A tyrosine stood near the end of a beta strand, in a stretch of protein otherwise rich in leucines and basic residues. That strand and its neighboring loops formed the site for a 72-residue minibinder. The target was a putative leucine-rich repeat domain, L domain-containing protein from Rosa chinensis, possibly just one domain of it.

Target sequence: MQRCPHLYKLRLYGKMTALPKELPNLTKLTLEYTRLKGDQIEILEKLPNLRVLCLTWDSFEAETMVFSQGGFPHLEFLTLEGLHDLKEWRVEKEVMPSLQRLRIHYCKKLRAVPDGLQDITTLKEITIDGMPSRFCSRVGEGGEDFYRIKHVPSLIITNILDSVEKDEEPEMEEADD

Starting binder: RFKLEELFELANELADLDPDSEFEVTVILDDDGNVIKMIMRNEKTGEAYVYYSDDDDGIKIEPLPPGNIILF

All structures and binding effects here were computed, not measured, and may be mistaken.

In the starting model, the binder's first strand lay alongside the target's, with binder V25, V27 and L29 making backbone hydrogen bonds to target K9, R11 and that tyrosine, Y13. The binder's first helix covered the adjacent surface, from target P5 and H6 across to P20, L23 and P24. A script chose the swaps, and each step was made on the running best and compared with it.

## Step 1: E43Q

With E43Q, the design was predicted to bind far more weakly. E43, in a binder loop, had rested against target K9 and formed a salt bridge with it. Glutamine is about the same size but uncharged, and it only grazed the lysine. Binder N12 also lost contact with target P5, and binder D16 lost its hydrogen bond to target H6. Since this was a lone swap, the missing charge was the likeliest cause.

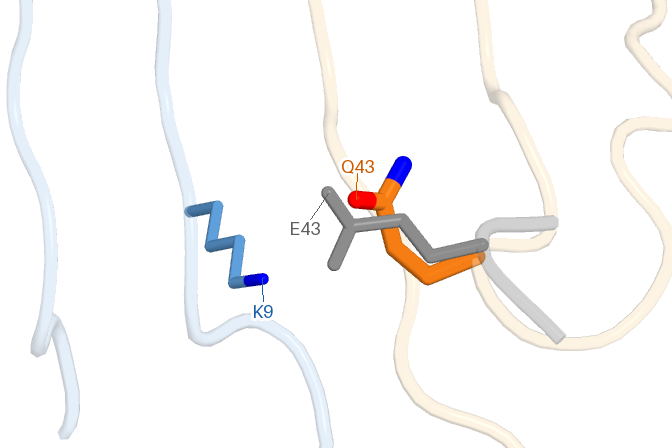
E43Q beside target K9, with the old side chain in gray, the new one in orange and the target in blue. These views use one predicted model apiece and draw its polar contacts as dashes; a bond that most other predictions lack is treated as absent in the text.

## Step 2: E5S and N12L

Two swaps in the first helix, E5S and N12L, gave a poorer predicted binder. Leucine kept the asparagine's contact with target P5, but its side chain could not make the hydrogen bond to the backbone of target H6. Serine gave up the glutamate's faint contact with target P20. The pose shifted, with binder F8 leaving target L10 and P24, and binder A15 leaving H6. The lost hydrogen bond was a plausible cause, though the swaps were not tested apart.

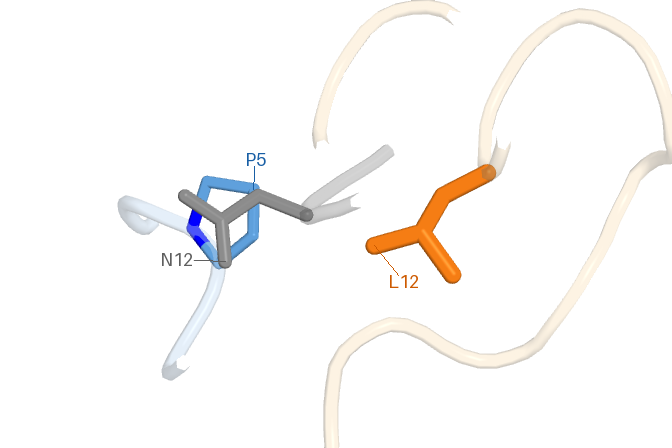
N12L near target P5, with the old binder laid onto the new pose.

## Step 3: L4V

Predicted binding was reduced by L4V. Near the start of the binder's helix, L4 had leaned on the ring of target P20. Valine is also hydrophobic but one carbon shorter, and it made no lasting contact with the target. Reach seemed to matter here.

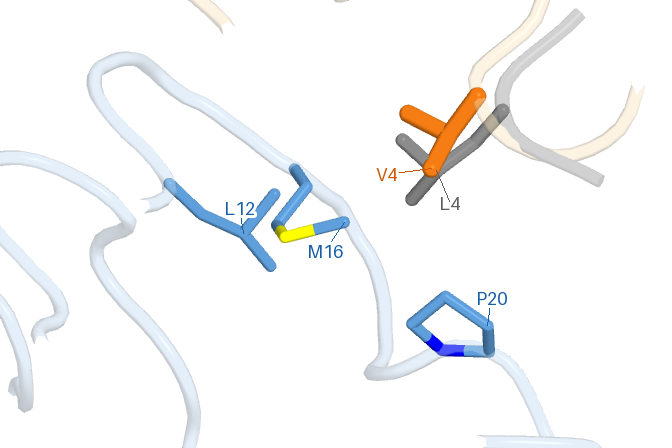
L4V with target L12, M16 and P20.

## Step 4: L29F

The L29F design was predicted to bind more tightly. On the binder's first strand, leucine had made a backbone hydrogen bond to target Y13 and touched G14 and M16. Phenylalanine kept all of this and also reached target L12. Its broad, flat ring probably covered this hydrophobic patch more fully, and the design became the running best.

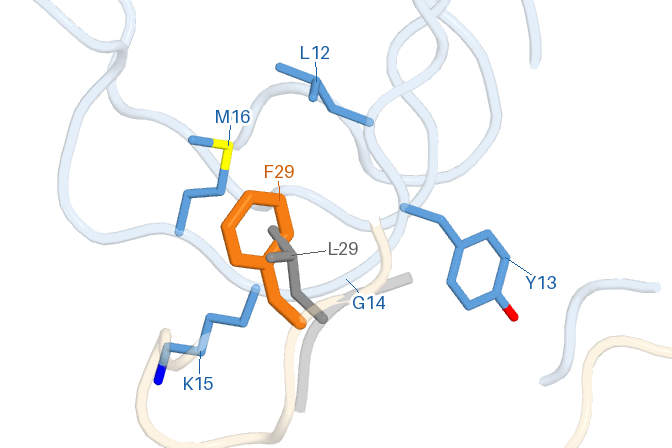
L29F among target L12, Y13, G14, K15 and M16.

## Step 5: G33S and I39Y

Together, G33S and I39Y were computed to be unfavorable. In a binder loop, G33 had only brushed target K15, whereas serine hydrogen-bonded to that residue's backbone and touched M16. Binder L71 also gained contact with target R11. Position 39, on the second strand, made no lasting target contact with either side chain. These gains did not explain the outcome. Losing a flexible glycine or fitting in a bulky tyrosine may have strained the binder itself.

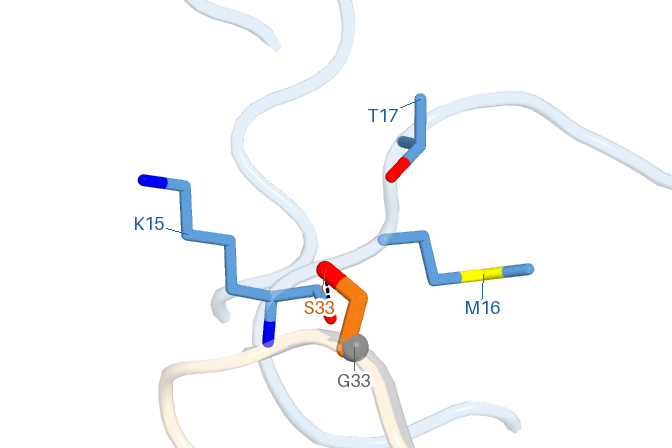
G33S beside target K15, M16 and T17.

## Step 6: E5Q and L71R

Pairing E5Q with L71R produced a better predicted binder. In the helix, E5 had no stable target contact in the running best, and glutamine just skimmed target R3. Position 71, in the binder's tail, held no lasting contact as leucine or arginine. The contacts offered little explanation, and neither swap could be credited alone. Both joined F29 in the running best.

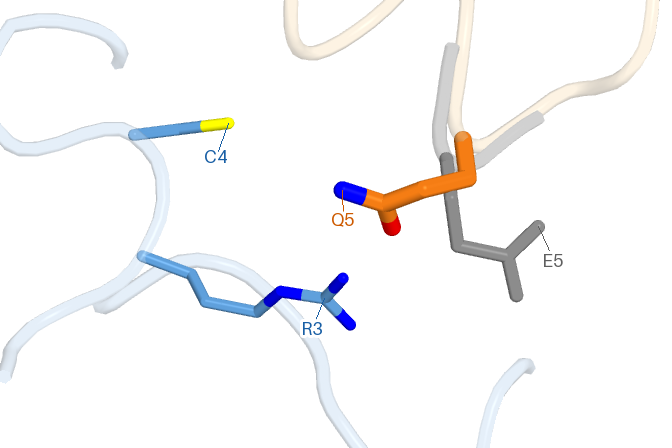
E5Q near target R3 and C4.

## Step 7: F8I and D16G

The design carrying F8I and D16G was predicted to bind worse. From the binder's helix, F8 had spanned a hydrophobic patch of target L7, L10, L23 and P24, of which the smaller isoleucine reached only P24. Further along, D16 had lain against target H6 and hydrogen-bonded to it, while glycine merely grazed P5. Binder N12 lost target C4, and binder A15 lost H6. Either swap could have loosened the helix, and glycine also tends to destabilize helices.

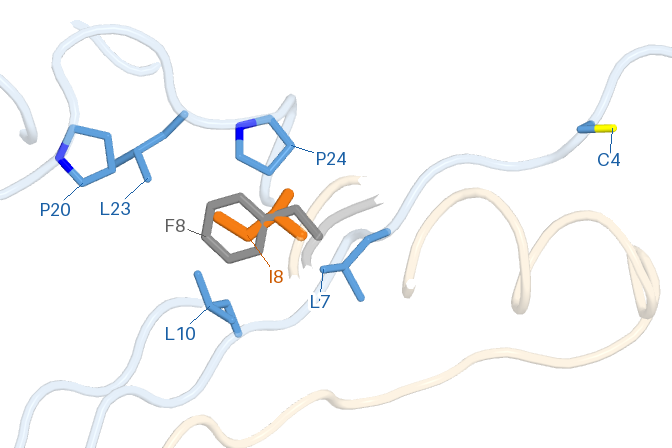
F8I with target L7, L10, L23, P24 and nearby residues.

## Step 8: E22M and V25A

E22M with V25A reduced predicted binding. In the running best, binder loop residue E22 formed its own salt bridge with target K9, and methionine traded that for contact with target Y8. On the strand, alanine preserved V25's backbone hydrogen bonds but no longer reached target L7 and L10. Binder F8 moved from target L10 and P24 toward C4 and P20, among other changes along the helix. A charge pair and hydrophobic packing had gone together, so their separate costs were unknown.

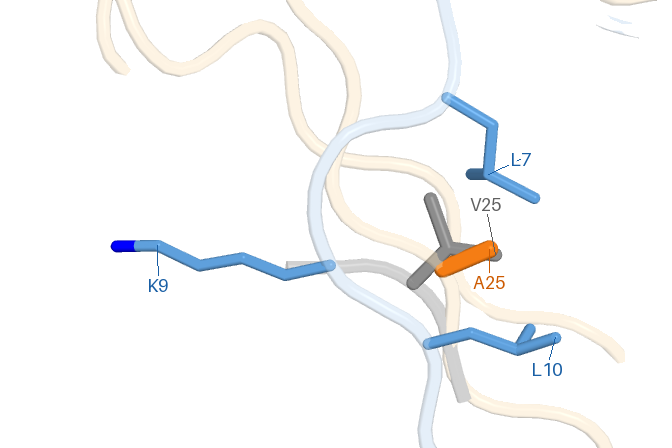
V25A beside target L7, K9 and L10.

## Step 9: E22K and F29M

A much poorer predicted binder came from E22K and F29M. Lysine at binder position 22 lost the salt bridge to target K9, which would tend to repel it, and lay against target Y8 instead. Methionine at 29 kept the backbone bond to target Y13 and the contacts with G14 and M16, but lost the ring's contacts with L12 and K15. Binder N12's hydrogen bond also moved from the backbone of target H6 to that of R3. Both the reversed charge and the reduced coverage may have contributed.

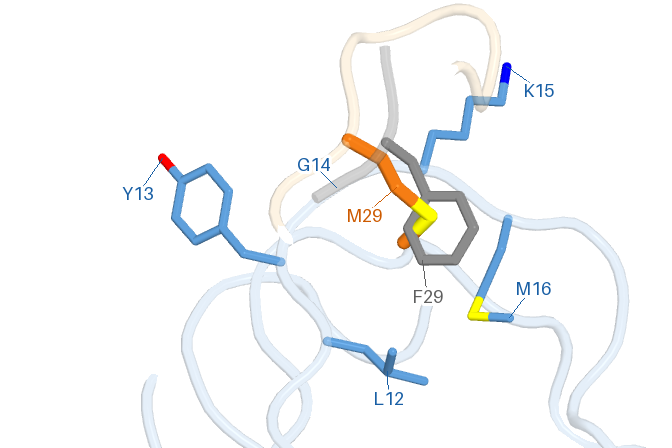
F29M against the target stretch from L12 to M16.

## Step 10: F8Y and E22R

The combination of F8Y and E22R was computed to be strongly unfavorable. The binder's new tyrosine touched target C4 and L23 but lost L7, L10 and P24, perhaps because its hydroxyl suited that nonpolar patch poorly. Arginine, like lysine before it, lost the bridge to target K9 and settled against target Y8. Binder S21 and F23 made new backbone hydrogen bonds with target H6 as binder N12 let go of it. Every replacement of E22 lost the salt bridge, though each came with another swap.

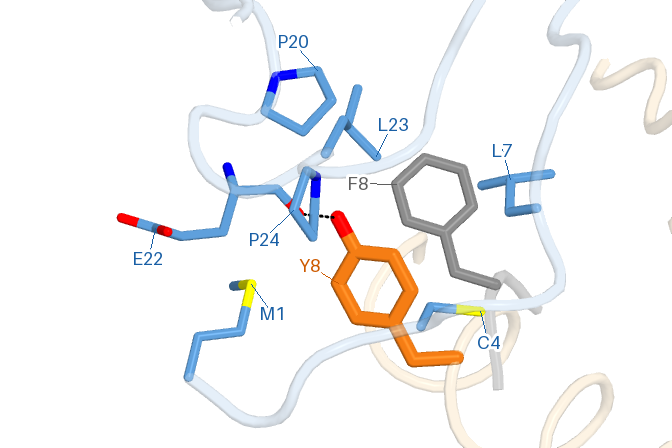
F8Y with target C4, L7, L23, P24 and their neighbors.

## Step 11: Q5E and E43P

After Q5E and E43P, predicted binding was sharply reduced. The model could not place the binder reliably, so there were no new contacts to read. Binder Q5 had only skimmed target R3, and earlier designs had docked with glutamate there. Suspicion therefore fell mainly on proline, which removed the charge facing target K9 and may have distorted the loop.

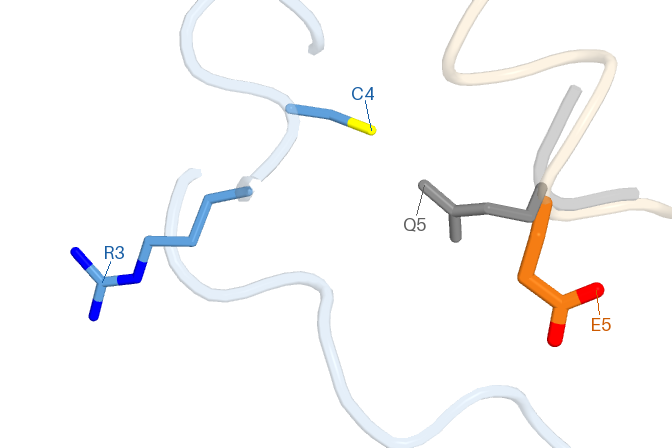
Q5E near target R3 and C4.

## Step 12: F72V

Predicted binding was essentially unchanged by F72V. The binder's last residue had rested on target Y13 at the start, but in the running best it made only glancing contact, as did valine. The ring appeared to add little, and the running best kept F72.

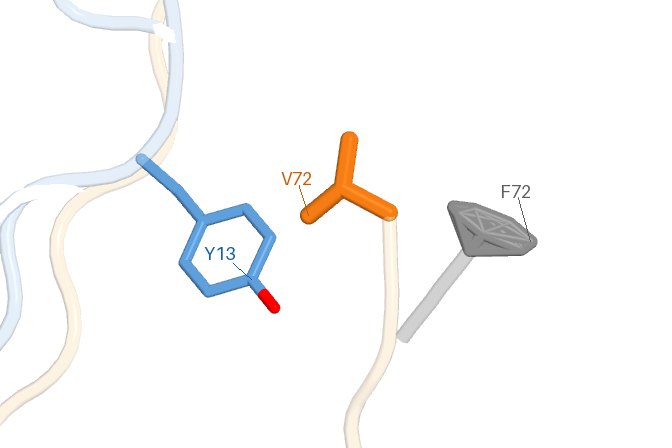
F72V near target Y13, with the old binder laid onto the new pose.

## Step 13: N12Q and F29W

With N12Q and F29W, the design was predicted to bind much worse. Binder N12 had nestled against target C4 and H6 and hydrogen-bonded to the H6 backbone. The longer glutamine lost that bond and touched the loop only lightly. Tryptophan kept target L12, M16 and the Y13 backbone bond, but exchanged packing against G14 and K15 for a hydrogen bond to the K15 backbone. Binder F8 also lost target L7. One or both larger side chains may have been a poor fit.

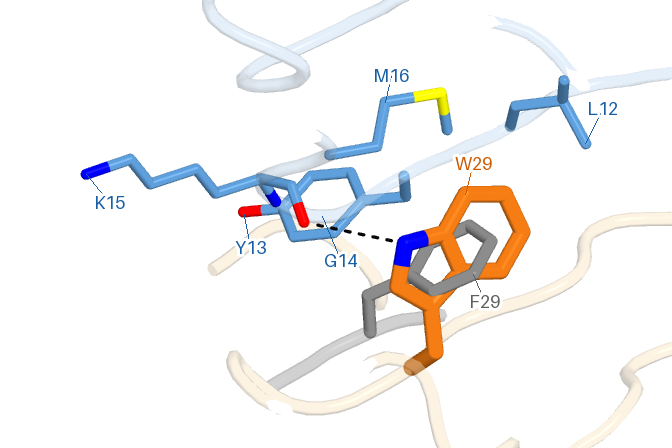
F29W among target L12, Y13, G14, K15 and M16.

## Step 14: F29E and E43D

F29E and E43D made for a far poorer predicted binder. Glutamate at binder position 29 kept the backbone bond to target Y13 but otherwise touched only M16, leaving a charge beside a hydrophobic patch. Aspartate at 43 retained the salt bridge to target K9, though the shorter side chain no longer lay against it. Binder A15 also lost target H6. With the bridge intact, the missing ring seemed the larger problem, but this was not isolated.

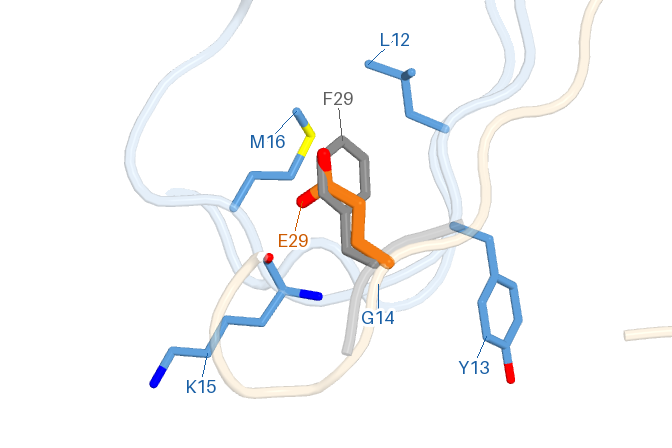
F29E against the target stretch from L12 to M16.

## Step 15: F29P and F72H

The design with F29P and F72H was predicted to bind much more weakly. Proline has no backbone NH, and binder position 29 lost its hydrogen bond to target Y13. It touched Y13 and G14 but no longer L12, K15 or M16, and binder N12 packed less against target H6. Histidine at 72 lost a faint contact with Y13. Since valine had been tolerated there, proline was the more likely cause.

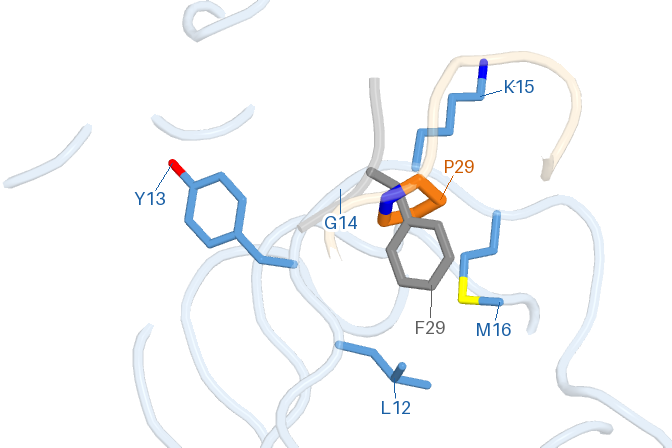
F29P beside target Y13, G14 and neighboring residues.

## What the predictions favored

The best design overall came from step 6. It carried E5Q, L29F and L71R, was a better predicted binder than the start, and had a confidently modelled interface.

Final binder: RFKLQELFELANELADLDPDSEFEVTVIFDDDGNVIKMIMRNEKTGEAYVYYSDDDDGIKIEPLPPGNIIRF

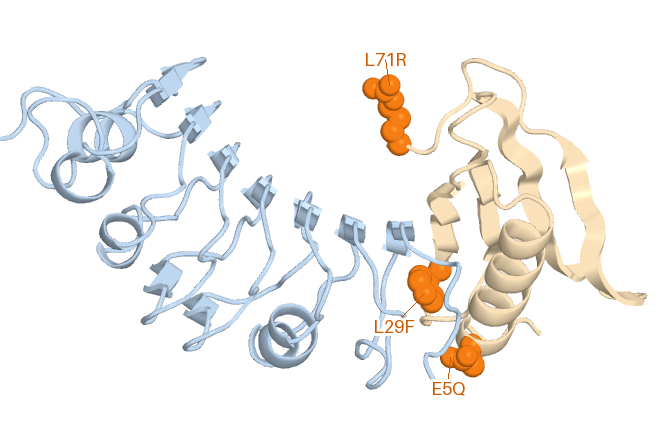
The final complex, with the target in pale blue, the binder in pale orange and the side chains that differ from the start as orange spheres.

The predictions favored a binder strand paired with target K9, R11 and Y13 through the backbones of V25, V27 and residue 29. Phenylalanine did best at 29, covering target L12 and G14 through M16. It beat leucine directly, while methionine, tryptophan, glutamate and proline appeared only in poorer double swaps.

They also favored acidic side chains around target K9, most clearly binder E43 and, less certainly, E22. Along the helix, leucine at 4 reached target P20, and phenylalanine at 8 joined binder V25 on the patch around target L7 and L10. Binder N12 and D16 supplied hydrogen bonds to target H6, though the evidence for F8, V25, N12 and D16 came from paired swaps. Position 72 tolerated a smaller side chain.

The changes to avoid, by these predictions, were neutralizing or reversing the charges facing K9, shrinking the hydrophobic side chains that met the target, giving up the hydrogen bonds to H6, and putting proline in the paired strand.